# A minibinder against a Duganella DUF1425 protein

A tryptophan sits on a strand of this target, a DUF1425 domain-containing protein from Duganella, beside a neighbouring strand lined with valines and charged residues. The starting minibinder paired its first strand with that neighbour and laid its third helix over the tryptophan. Every structure and binding effect described here was predicted by computation, not measured.

Target sequence: MMKKIAASLAVLCSMQGCASINVDQITPNGGLVTAARNGAAFEEIPQTQIHQRDTLVVITRLKWDPQAGSAGTHAVNWTWYEGDKVVAVRDKNMRLEASPYRMYWRMPASGFDPGHYRVVVSIDKKVIDTQDYDIIQ

Starting binder: VDKFYIADGDRLYPFTEEEFRRLMRNSPLYREFEELLREARRDDDDADDNFFFVMFALFRRYRDEIRRLLA

Each round mutated the parent, meaning the best binder so far, and was judged against it.

## The paired strand and the helix beside it

Round 1 made Leu12→Asn/Glu39→Lys/Arg60→Lys. Binder Leu12 had grazed target Val86, Glu39 had no lasting contact, and Arg60 formed salt bridges with target Glu82 and Asp113. With these mutations, the predicted interaction was strongly disfavoured. No reliable pose emerged. Lysine may have been a poor substitute for arginine's broad guanidinium group, but the blame could not be divided.

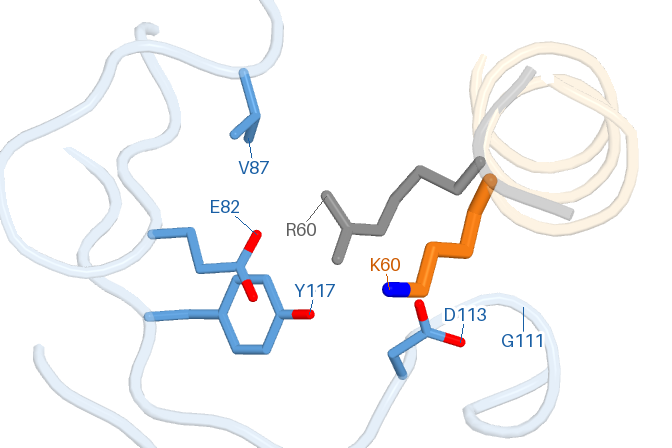
Arg60→Lys, laid onto the parent's pose near target Glu82 and Asp113, with the old side chain gray, the new one orange and target residues blue. These views use one predicted model apiece and draw its polar contacts as dashes; the text goes by what most predictions agree on, which may be fewer bonds.

Round 2 made Tyr5→Trp/Ile6→Val/Asp49→Ile. Binder Tyr5 had paired its backbone with target Val89 and packed against it, Ile6 brushed target Val87 and Ala88, and Asp49 bridged to target Arg90 while resting on Trp105. Swapped into the parent, the set impaired predicted binding. Trp5 additionally reached target Asp91, Val6 skimmed only Val87, and Ile49 kept Trp105 without the salt bridge. More nonpolar surface may have suited this charged patch poorly.

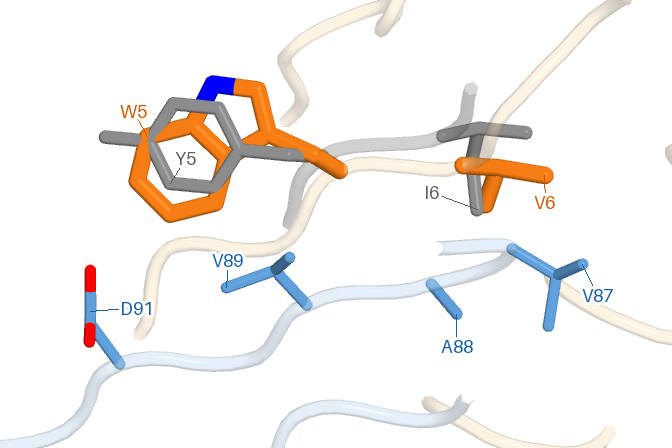
Tyr5→Trp/Ile6→Val beside target Val87, Ala88, Val89 and Asp91.

Round 3 made Tyr5→Val alone, at the binder residue facing target Val89. The computed verdict was a probable impairment. Val5 retained both backbone pairing and packing, so the contacts did not explain the loss.

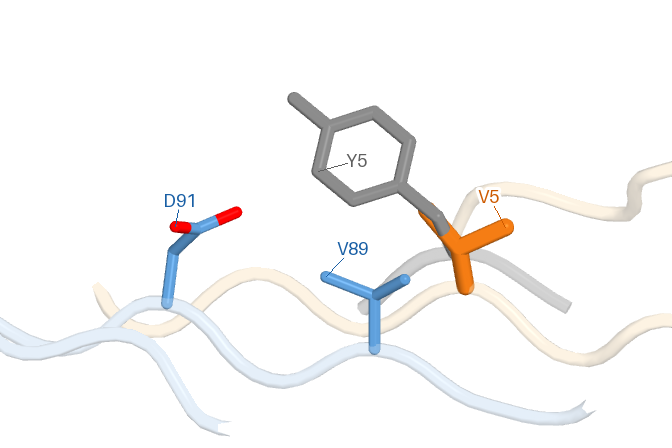
Tyr5→Val beside target Val89 and Asp91.

Round 4 made Asp2→His. Binder Asp2 had formed salt bridges with target Arg90 and Lys92, also packing on the lysine. The predicted binding outlook was sharply negative. The complex could not be placed with confidence, suggesting that these basic residues needed a negatively charged partner.

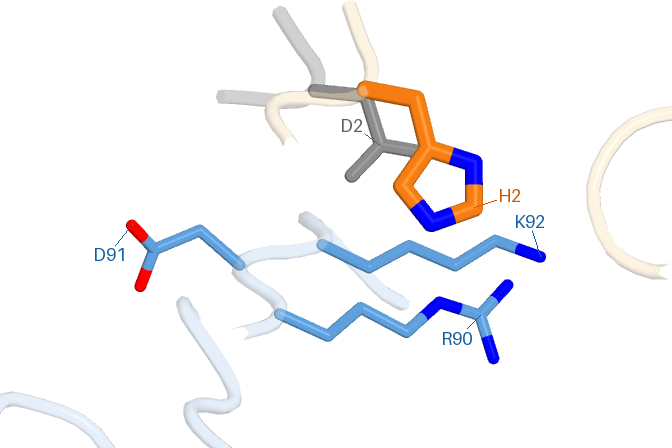
Asp2→His near target Arg90, Asp91 and Lys92.

## Around target Trp105

Round 5 made Asp48→Phe/Asp49→Glu/Phe53→Leu. Binder Asp48 had lain at the fringe of target Arg90 and Lys92, Asp49 engaged Arg90 and Trp105, and Phe53 covered target Trp105 and Met107. Modelled recognition of the target was poorer. Phe48 packed on Arg90 and Trp105, and Leu53 on Met107 and Pro108. Glu49 stayed against Trp105 and hydrogen-bonded to the target Arg106 backbone, but left Arg90. The added packing perhaps failed to repay the weakened charge pairing.

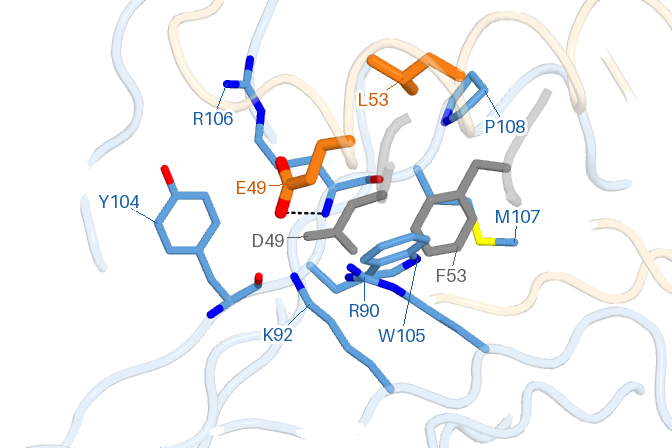
Asp49→Glu/Phe53→Leu among target Arg90, Trp105, Arg106, Met107 and Pro108.

Round 6 made Lys3→Val/Phe4→Leu/Phe53→Ser. Binder Lys3 had paired its backbone with target Asp91, Phe4 leaned on target Arg90, and Phe53 on target Trp105 and Met107. Under this variant, the predicted interaction was favoured, and it became the parent. Val3 kept the pairing, Leu4 added Trp105, and Ser53 hydrogen-bonded to Trp105 and the Arg106 backbone. Binder Val1 and Arg60 gained hydrogen bonds to the backbones of target Asn93 and Gly111 respectively, while binder Phe52 left target Trp80 and Phe56 left Val87. Smaller side chains may have let the binder reseat, though no mutation could be credited individually.

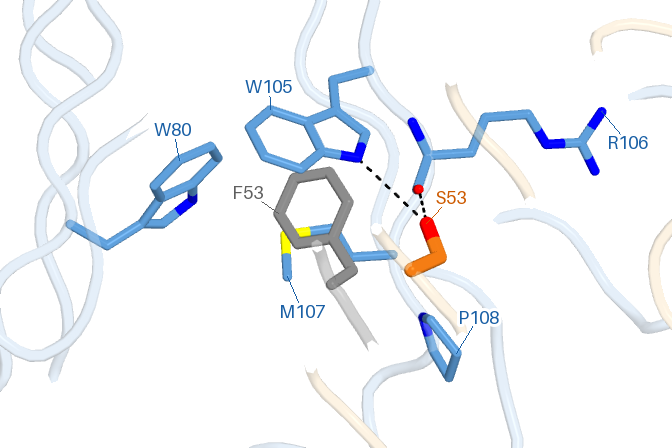
Phe53→Ser near target Trp80, Trp105, Arg106 and Met107.

Round 7 made Leu4→Met/Ala7→Tyr/Asp43→Asn. Binder Leu4 had packed on target Arg90 and Trp105, Ala7 paired with and rested on target Val87, and Asp43 grazed target Asn38 and Gly39. Introduced into the parent, they left predicted binding about the same and were not kept. Met4 held only Trp105, Tyr7 added target Lys85, and Asn43 drifted away. Gains elsewhere, including a salt bridge from binder Asp48 to target Lys92, apparently offset losses such as binder Ser53's hydrogen bond to Trp105.

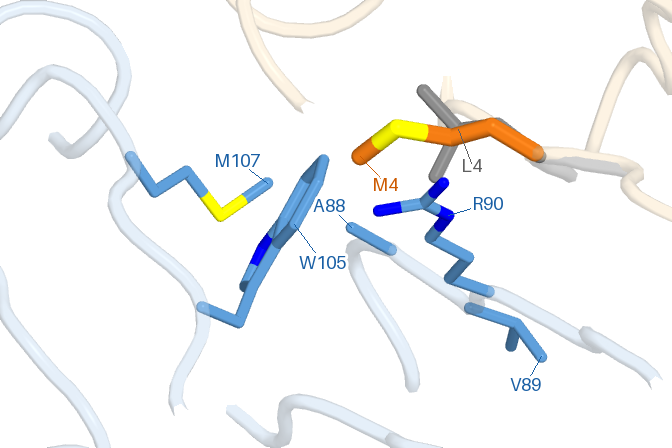
Leu4→Met near target Arg90, Trp105 and Met107.

## The charged strand and the rim

Round 8 made Asp2→Asn, where the binder's aspartate had bridged to target Arg90 and lain against Lys92. The model indicated a probable severe impairment. As with histidine, no dependable pose was found. Asparagine nearly matches aspartate in shape, so the missing charge was the likeliest cause.

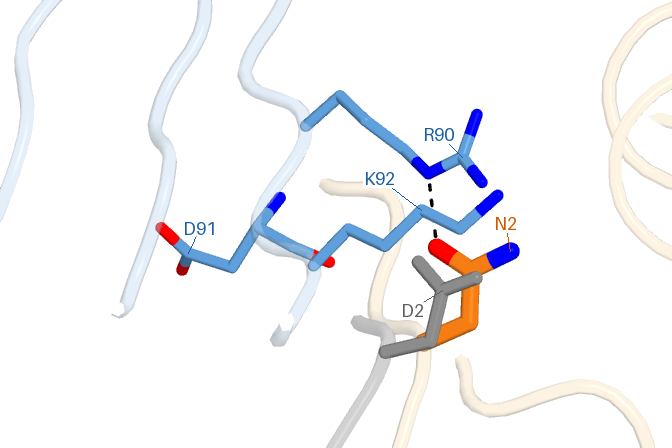
Asp2→Asn near target Arg90, Asp91 and Lys92.

Round 9 made Ile6→Leu/Leu12→Met/Asp49→Ala. Binder Ile6 and Leu12 had brushed target Val87 and Val86 respectively, and Asp49 engaged target Arg90 and Trp105. The computed outlook for binding was neutral, and the parent stood. Leu6 stayed marginal, Met12 packed on target Val89, and Ala49 gave up the salt bridge. Binder Asp2 regained its bridge to target Lys92, perhaps compensating. Asp49's charge thus seemed dispensable in this setting.

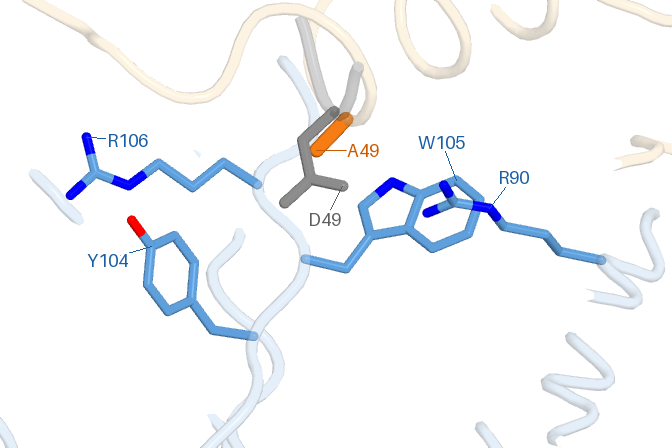
Asp49→Ala near target Arg90, Trp105 and Arg106.

Round 10 made Asp43→Glu, at a binder position just within reach of target Asn38 and Gly39. Predicted recognition was intact but no better, so the mutation was dropped. Glu43 packed on Gly39, while binder Ser53 lost its hydrogen bond to target Trp105. This rim position appeared to contribute little.

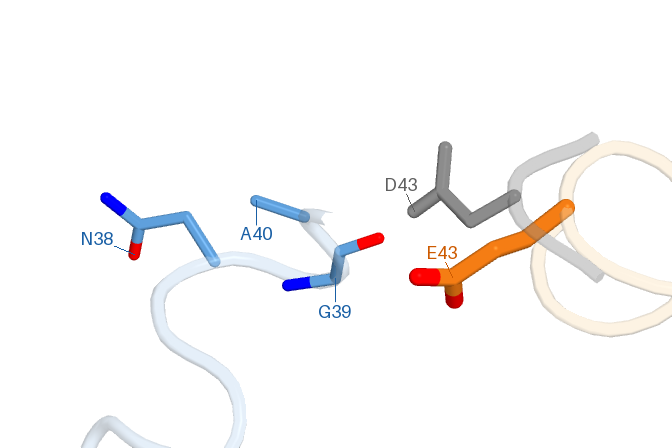
Asp43→Glu beside target Asn38, Gly39 and Ala40.

Round 11 made Tyr5→Arg. Binder Tyr5 had paired with target Val89 and, in this parent, packed on both Val89 and Asp91. With arginine there, the modelled interaction was favoured, giving a new parent. Arg5 kept the backbone pairing and traded the packing for a salt bridge with Asp91. That charge match, which neither tryptophan nor valine could offer, probably explained the gain.

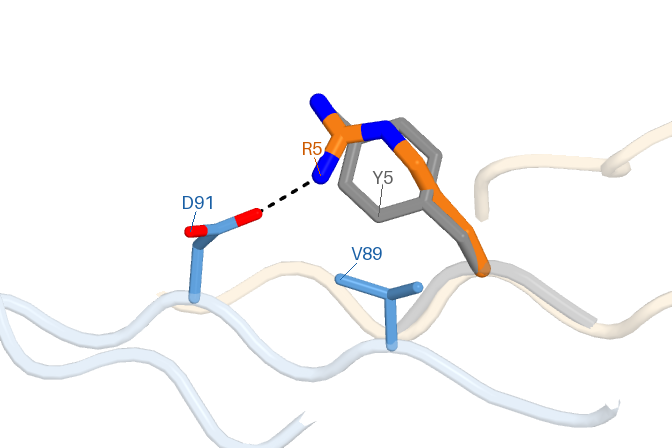
Tyr5→Arg beside target Val89 and Asp91.

## The helical face and the strand ends

Round 12 made Ala7→Val/Asp43→Val/Phe52→Tyr. Binder Ala7 had sat against target Val87, Asp43 now rested on target Gly39, and Phe52 packed on target Arg90 and Trp105. Placed in the parent, the combination weakened predicted binding. All those contacts survived and Val7 added target Val86, leaving no evident reason for the decline.

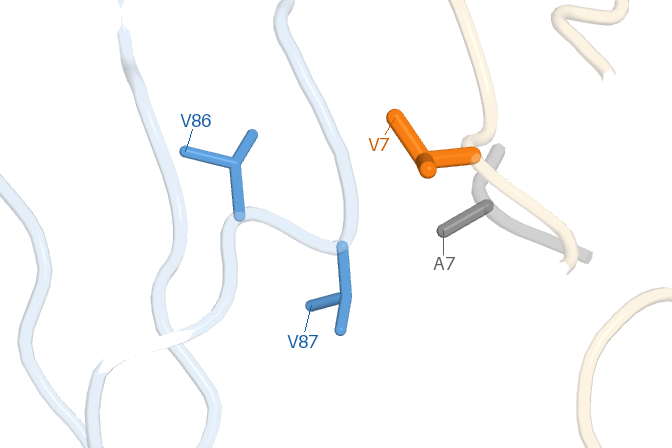
Ala7→Val beside target Val86 and Val87.

Round 13 made Ser53→Ala/Phe56→Asn/Arg60→Tyr along the third helix. Binder Ser53 had hydrogen-bonded to target Trp105 and Arg106 and touched Pro108, Phe56 packed on target Ala88, Met107 and Phe112, and Arg60 bonded to the target Gly111 backbone. The prediction was a probable major impairment. No trustworthy pose remained. Removing the serine hydroxyl, putting an amide on a nonpolar patch and replacing the arginine could each have contributed.

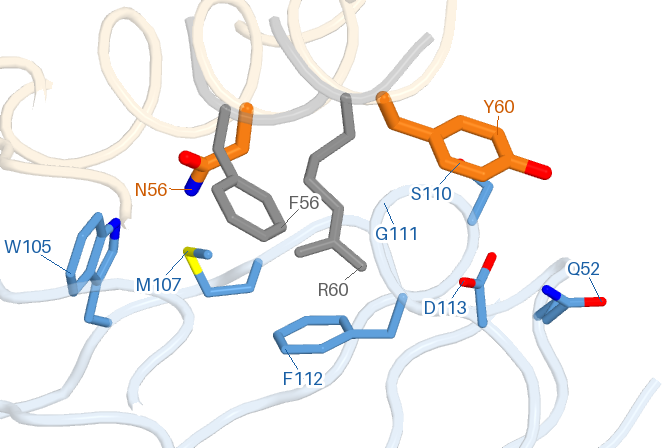
Phe56→Asn/Arg60→Tyr, laid onto the parent's pose near target Met107, Gly111, Phe112 and Asp113.

Round 14 made Val1→Met/Arg31→Gly/Ala57→Leu. Binder Val1 had paired with and packed on target Asn93, whereas Arg31 and Ala57 made no persistent contact. The predicted binding outlook was positive, and the variant became the parent. Met1 kept only the backbone bond, Gly31 stayed clear of the target, and Leu57 reached target Pro108. Covering that nonpolar ring was a plausible benefit, though never tested alone.

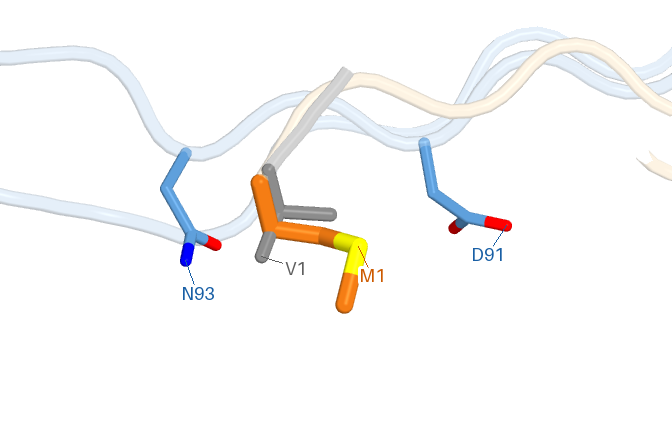
Val1→Met near target Asp91 and Asn93.

Round 15 made Arg41→Glu/Asp43→Glu/Phe52→Leu. Binder Arg41 had no regular target partner, Asp43 lay on target Gly39, and Phe52 on target Arg90 and Trp105. Computed recognition was poorer. The replacements kept the same contacts, and binder Asp49 and Phe56 even added packing on target Trp105 and Val87 respectively. Since Glu43 had been neutral earlier, suspicion fell on the lost aromatic ring or the charge reversal at position 41.

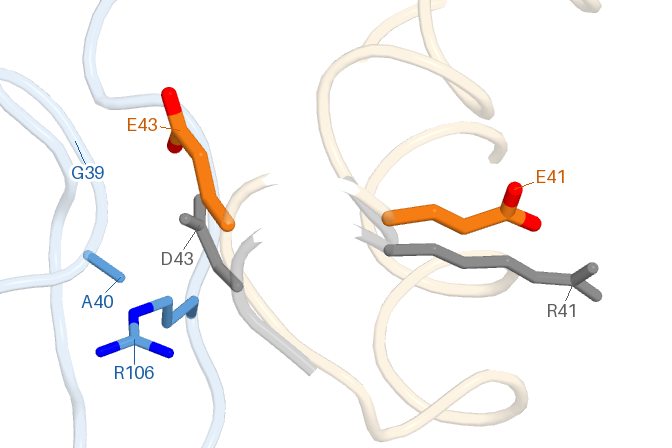
Arg41→Glu/Asp43→Glu near target Gly39, Ala40 and Arg106.

Round 16 made Leu12→Tyr, where the binder's leucine had only skimmed target Val86. Under this mutation, the predicted interaction was disfavoured. Tyr12 packed more fully on Val86, so the contacts offered no explanation.

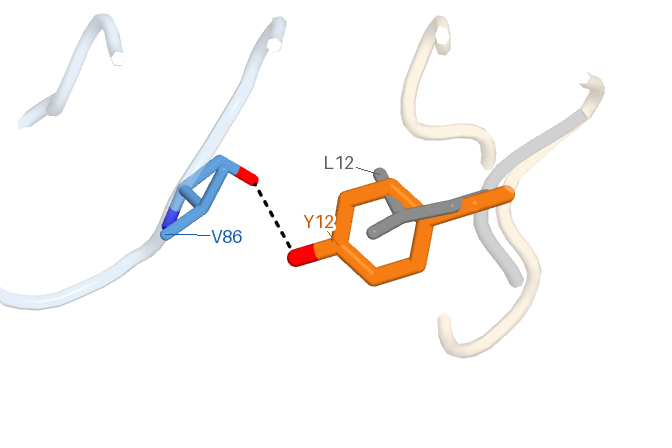
Leu12→Tyr beside target Val86.

## What the target favoured

The best design came from round 14 and was predicted to bind far better than the start, with a confidently modelled interface. It carried Val1→Met/Lys3→Val/Phe4→Leu/Tyr5→Arg/Arg31→Gly/Phe53→Ser/Ala57→Leu.

Final binder: MDVLRIADGDRLYPFTEEEFRRLMRNSPLYGEFEELLREARRDDDDADDNFFSVMFLLFRRYRDEIRRLLA

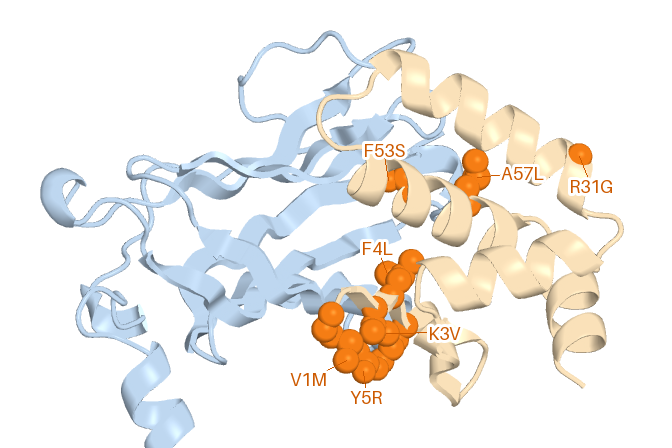
The final complex, with the target pale blue, the binder pale orange and side chains that differ from the start as orange spheres.

The predictions favoured a strand whose positions 1, 3, 5 and 7 paired backbones with target Asn93, Asp91, Val89 and Val87. The clearest side-chain preferences were electrostatic: aspartate at binder position 2 for target Arg90 and Lys92, and arginine at position 5 for target Asp91. Binder Asp45, Asp46 and Asp49 added salt bridges to target Arg106, Lys92 and Arg90, although Asp49 appeared replaceable.

Evidence for the remaining positions came from combined mutations. It favoured nonpolar Leu4 and Phe52 against target Arg90 and Trp105, and small, polar Ser53 bonding to Trp105 and the Arg106 backbone. It also supported Phe56 over target Ala88, Met107 and Phe112, Leu57 on target Pro108, and Arg60 reaching the target Gly111 backbone.

The predictions argued against neutralising binder position 2, placing valine at 5 or tyrosine at 12, and stripping positions 53, 56 and 60 of their chemistry together. Extra packing at the rim, on target Gly39, Lys85 or Val86, brought no predicted gain.